# Substitutions in a minibinder against a Eubacteriales helix-turn-helix protein

Target, a helix-turn-helix protein from Eubacteriales or one domain of it: MIKIHLSKILGEKRMSQAELARITNIRPNTISEIYNELIERINLEHLDKICEVLNCDVADLIEHIPNKRR

Starting binder, 84 residues: MSEEEKRIIKIFRYFAKLFKKIAKDDPEDAEEYYQFALELEKAIDEFRSLEELKKIEQLVALGLAKLTGDEEEFEKLKEKYRNS

Folding the sequences together gives this model.
Amino acid sequence: MIKIHLSKILGEKRMSQAELARITNIRPNTISEIYNELIERINLEHLDKICEVLNCDVADLIEHIPNKRR
Amino acid sequence: MSEEEKRIIKIFRYFAKLFKKIAKDDPEDAEEYYQFALELEKAIDEFRSLEELKKIEQLVALGLAKLTGDEEEFEKLKEKYRNS
């Protein structure tokens, strides 16, 4: 399972989704989908822009949690 | 190489390391994840243009589709990657 920590990082930085969308020039709906972990496909250009703006590594944003479905 | 390209290459290297870690943690699919990592590292080392960057991006997308269990997306990307 892929965990996306955007909500955590935005909270730590005290930055809103709208502010992030404005600075990255990513559509607000796309930011909302990432924030709520509703994104089905990961756009690497979006990851680059988000990590640049938030001054974080991709490792801080995306985490692999072993997927055990039993 | 531009600063943008350098940042994107760092992201690709992260995913190569991630797939290697998953291969060690998941013996059932280990060989497939390890192959994704090797192909990704080779593509990064041989990178010379933005067009090759798109192929590297496809490799990451393919590995992620496998990881998330999106079989429809995985098969679609697998065919697209083989044709590129």

All structures and outcomes here come from computation, with no affinity measured.

The starting binder, which is the first lead, lays helix 1 across the target's hydrophobic Leu44, Leu47 and Val58, beside the acidic Glu45, Asp48 and Glu52. Binder helix 3 meets target Ile2, Ile42, Leu44 and His64, and helix 4 reaches target Arg41.

## Trial 1

On this prediction, lysine in place of binder Glu57 would make binding no different. The lysine retains contact with target Leu44 and adds a salt bridge to Glu45, to no evident benefit. The starting design remains the current lead.

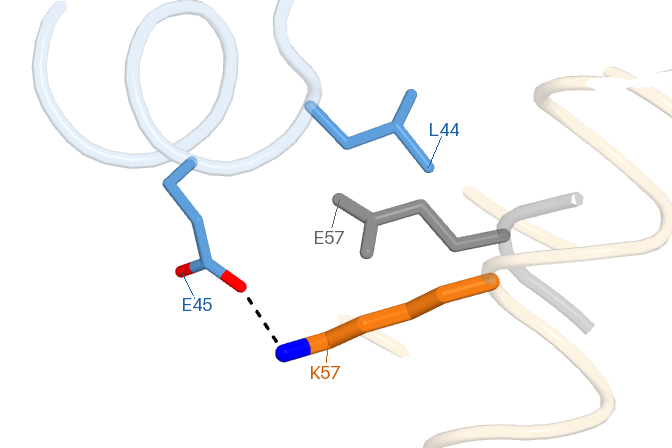
Lysine (orange) in place of Glu57 (gray), with target Leu44 and Glu45 (blue). Dashes in these pictures mark polar contacts in a single prediction; the text follows the consensus of the predictions, so the two can differ.

## Trial 2

Tyrosine in place of Arg7, with arginine in place of Ile8, is likely a setback. Both original residues touch target Asp48, and Arg7 forms salt bridges with target Asp48 and Glu52 that tyrosine cannot make. The variant has no reliable placement to show which substitution matters, and is dropped.

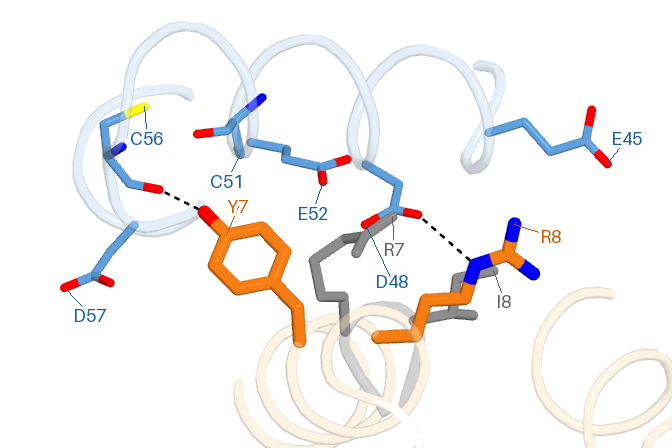
Tyrosine and arginine in place of Arg7 and Ile8, with target Glu45, Asp48 and Glu52.

## Trial 3

It would seem that histidine in place of Ile22, with leucine in place of Val60, leaves predicted affinity lower. In the current lead, Ile22 rests against target His64 and Val60 against target Leu44. The variant's position is uncertain, so contacts cannot explain the loss. Neither substitution is kept.

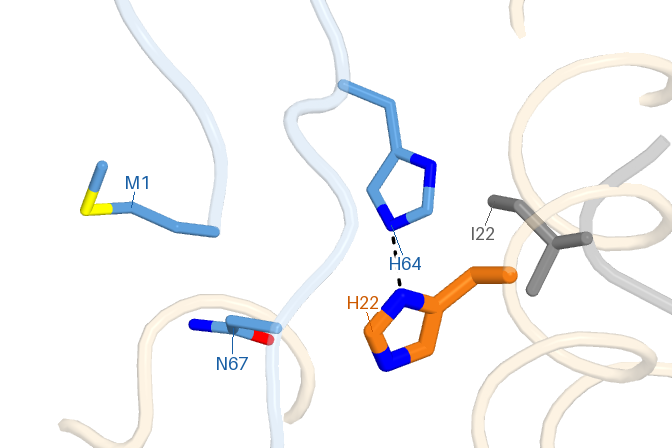
Histidine in place of Ile22, with target Met1, His64 and Asn67.

## Trial 4

Our model estimates that tyrosines in place of Arg7 and Val60 diminish binding. The pair removes the salt bridges to target Asp48 and Glu52 and adds bulk where valine meets target Leu44. Either could hurt, but no dependable complex emerges, and the current lead stands.

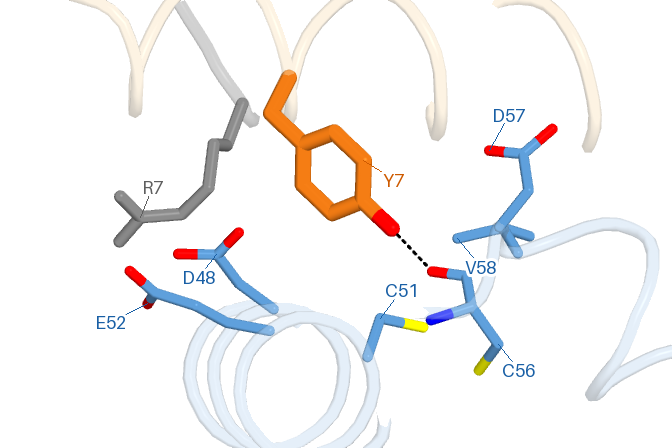
Tyrosine in place of Arg7, with target Asp48, Glu52 and Val58.

## Trial 5

The variant with arginine in place of Glu73 gains predicted affinity. It trades a salt bridge with target Arg41 for packing and a backbone hydrogen bond at target Glu40. Helix 3 contacts also shift: binder Glu57 gains a hydrogen bond to the backbone of target Leu44, while binder Val60 and Leu64 lose packing. The benefit may reflect this wider adjustment. The variant becomes the current lead.

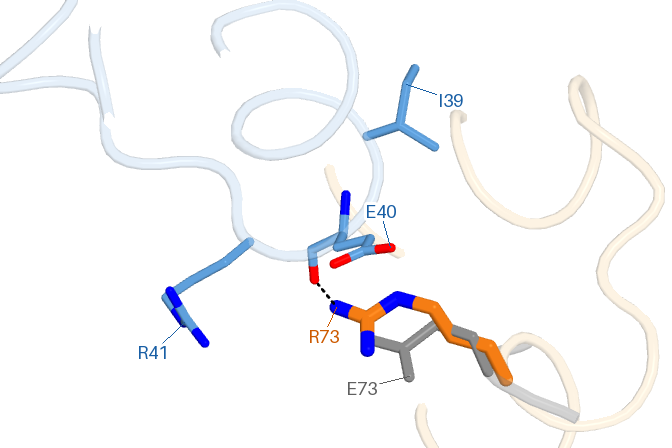
Arginine in place of Glu73, in overlaid designs, with target Ile39, Glu40 and Arg41.

## Trial 6

On this prediction, methionine in place of Phe12, with phenylalanine in place of Tyr14, would make binding much stronger. Met12 still touches target Leu44. Phe14 retains contact with target Val58, Ala59 and Ile62 but loses the hydrogen bond to the Ile62 backbone. Binder Phe15 gains packing against target Leu44 and Ile62, suggesting that helix 1 sits better. Both substitutions are carried forward, their separate effects unknown.

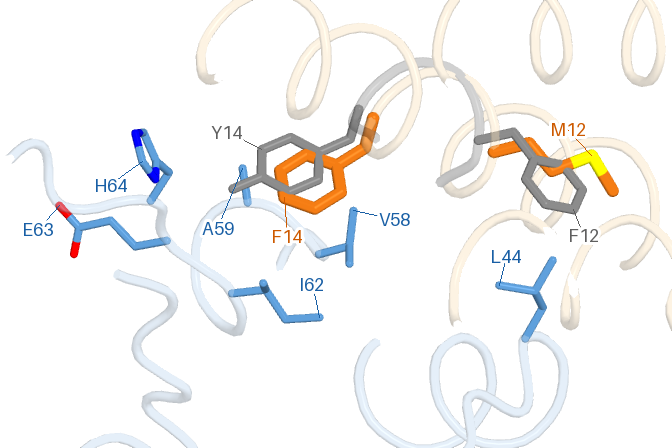
Methionine and phenylalanine in place of Phe12 and Tyr14, with target Leu44, Val58, Ala59 and Ile62.

## Trial 7

Leucine in place of Arg7 is likely a major setback. Leucine cannot form arginine's salt bridges with target Asp48 and Glu52, and the binder can no longer be placed with confidence. This acidic patch appears to need a positive partner, which may also explain trials 2 and 4. Arg7 stays.

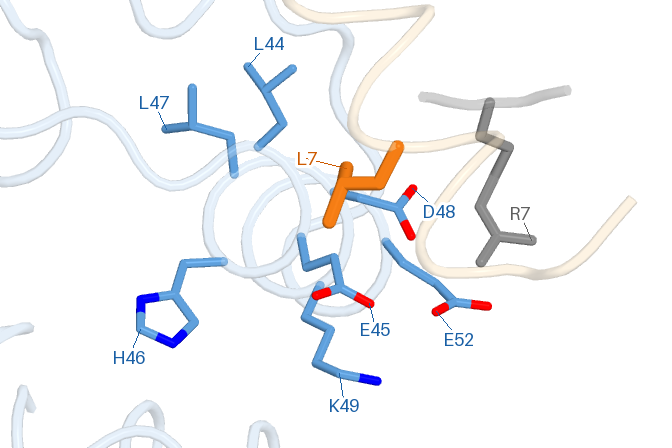
Leucine in place of Arg7, in overlaid designs, with target Asp48 and Glu52.

## Trial 8

It would seem that asparagine in place of Glu57 leaves predicted affinity higher. Asparagine keeps the contacts with target Ile42 and Asn43 and the hydrogen bond to the Leu44 backbone. It stops packing against Leu44, which binder Ile11 now reaches and Met12 leaves. A short, neutral side chain may suit this stretch of backbone better than a long, charged one. Asn57 joins the current lead.

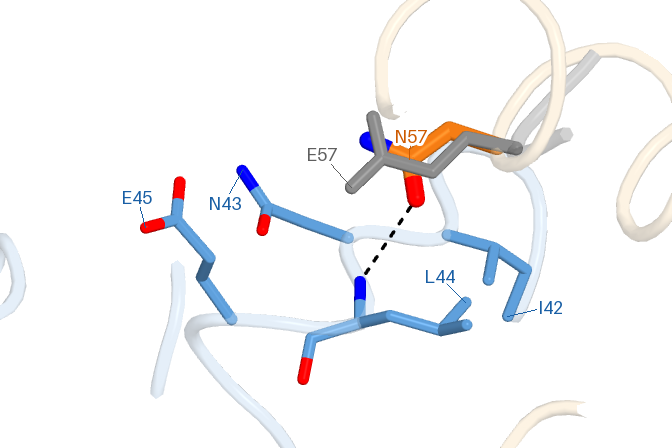
Asparagine in place of Glu57, with target Ile42, Asn43, Leu44 and Glu45.

## Trial 9

The variant with lysine in place of Glu4 keeps about the same predicted affinity. Glu4 lies near the like charges of target Glu45 and Asp48, whereas lysine forms a salt bridge with Glu45. The contacts do not explain why this better charge match brings no gain. The current lead is unchanged.

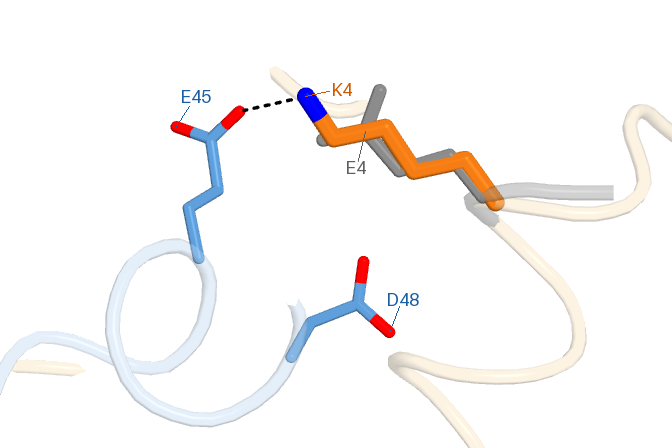
Lysine in place of Glu4, with target Glu45 and Asp48.

## Trial 10

Our model estimates that glutamine in place of Phe15 sharply diminishes binding. The ring lies against target Leu47 and Ile62, a nonpolar surface that probably accommodates a polar amide poorly. The variant finds no convincing position on the target and is discarded.

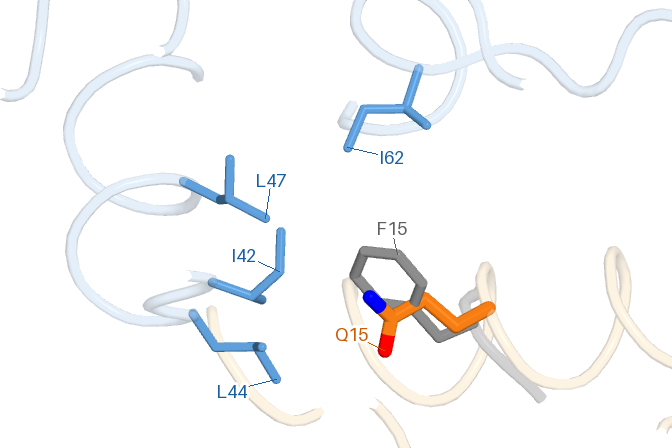
Glutamine in place of Phe15, in overlaid designs, with target Ile42, Leu44, Leu47 and Ile62.

## Trial 11

On this prediction, lysine in place of Glu4, isoleucine in place of Val60 and serine in place of Ala61 would together make binding stronger. Lys4 pairs with target Glu45, and Ile60 reaches target Leu44 as well as Ile42. Ser61 exchanges alanine's packing against target Ile42 for a hydrogen bond to its backbone. Since Lys4 alone is neutral, the gain probably involves the helix 3 substitutions. All three are kept.

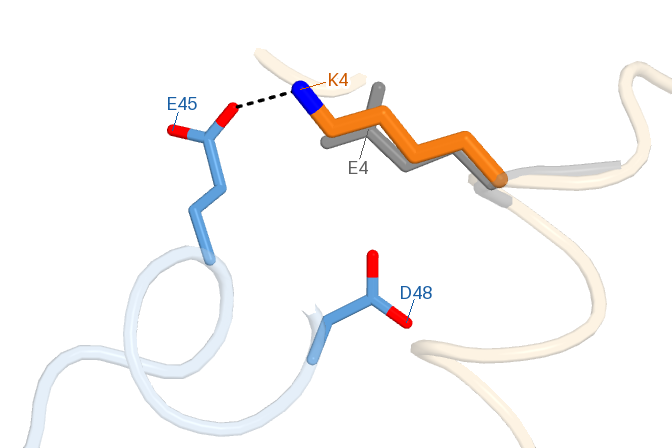
Lysine in place of Glu4, beside target Glu45 and Asp48.

## Trial 12

Methionine in place of Lys78 is likely a wash. Neither side chain at this helix 4 position touches the target consistently, which fits the lack of effect. Lys78 stays.

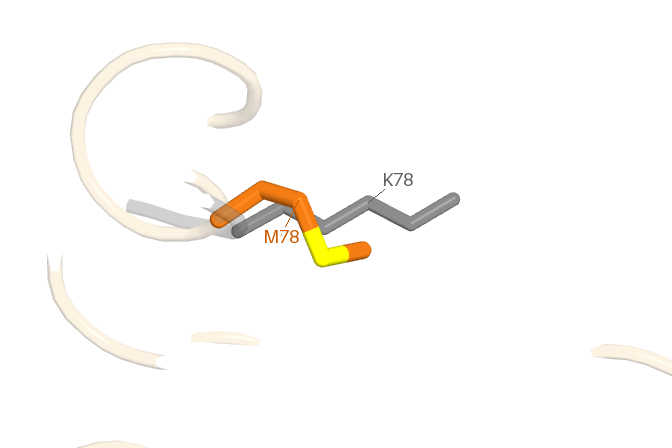
Methionine in place of Lys78, with no target residue near enough to draw.

## Trial 13

It would seem that methionine in place of Ile8, with valine in place of Leu67, leaves predicted affinity lower. Met8 preserves contact with target Leu44, Glu45 and Asp48, while the shorter Val67 retains target Ile2 but loses Met1. Binder Arg7 also loses its salt bridge to target Glu52. Either loss could contribute, and the pair is dropped.

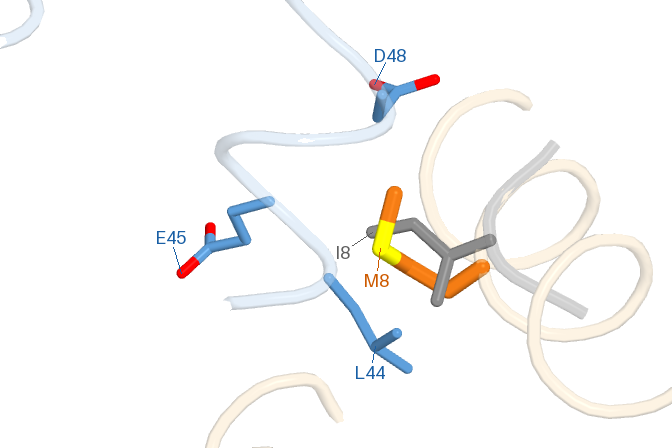
Methionine in place of Ile8, with target Leu44, Glu45 and Asp48.

## Trial 14

Our model estimates that threonine in place of Ile22, with asparagine in place of Arg73, does not appreciably change binding. Thr22 replaces packing against target His64 with a hydrogen bond. Arg73 now has a salt bridge to target Glu40, which Asn73 swaps for a backbone hydrogen bond. These exchanges may be individually neutral or may cancel. The current lead stands.

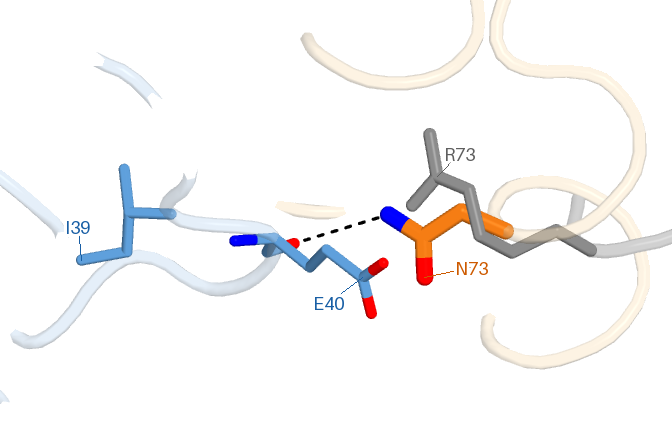
Asparagine in place of Arg73, with target Ile39 and Glu40.

## Trial 15

The variant with serine in place of binder Leu38 and glutamate in place of Lys80 gains predicted affinity. Neither original residue has a lasting target contact, nor does Ser38 in helix 2. Glu80 forms a salt bridge with target Arg41, although binder Lys76 now also lies near that positive charge. The bridge plausibly helps, but an indirect effect of Ser38 cannot be excluded. Both are kept.

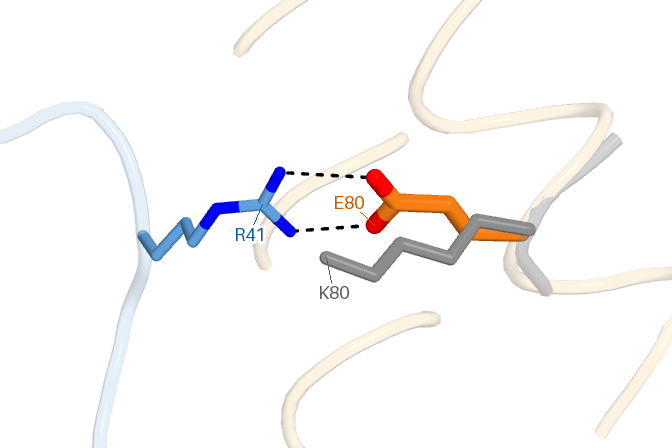
Glutamate in place of Lys80, with target Arg41.

## Trial 16

On this prediction, leucine in place of Phe15 would make binding weaker. The ring spans target Ile42, Leu44, Leu47 and Ile62, whereas leucine only grazes Leu44 and Leu47. Binder Lys4 also loses its salt bridge to target Glu45. A nonpolar side chain apparently needs the ring's size or shape to fill this site. Phe15 stays.

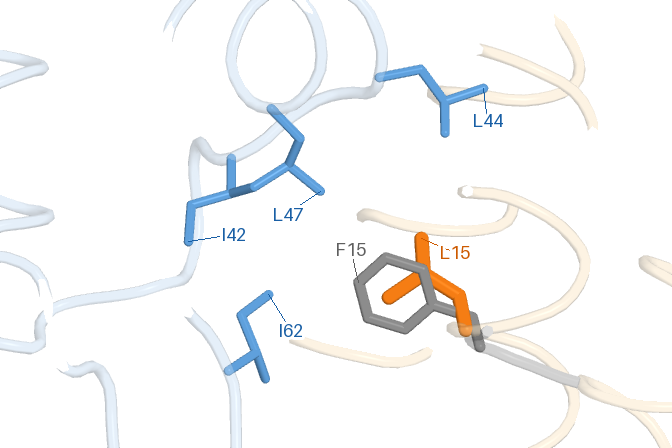
Leucine in place of Phe15, with target Ile42, Leu44, Leu47 and Ile62.

## Final design

The best design, from trial 15, is predicted to bind far better than the start: MSEKEKRIIKIMRFFAKLFKKIAKDDPEDAEEYYQFASELEKAIDEFRSLEELKKINQLISLGLAKLTGDEERFEKLKEEYRNS

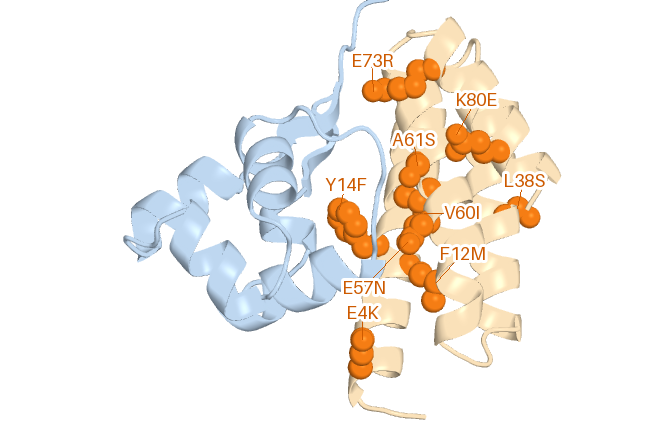
The final complex, with the target pale blue, the binder pale orange and substituted side chains as orange spheres.

## What the target wants

The predictions favor two anchors on binder helix 1: arginine at position 7, facing target Asp48 and Glu52, and phenylalanine at 15, covering target Ile42, Leu44, Leu47 and Ile62. The binder's nonpolar Ile8, Ile11, Met12 and Phe14 surround them, the last two favored as a pair.

On helix 3, they favor short polar side chains that hydrogen-bond to the target backbone, Asn57 and Ser61, amid nonpolar packing at 60, 64 and 67. Of these, only Asn57 is tested alone. On helix 4, arginine is preferred to glutamate at 73, though asparagine there is tolerated alongside Thr22. Glutamate at 80, favored together with Ser38, gives target Arg41 a partner.

The predictions argue against removing the charge at binder position 7, putting a smaller or polar residue at 15, or combining Met8 with Val67 or His22 with Leu60. They also discourage relying on an added salt bridge to target Glu45, which by itself brings no computed gain.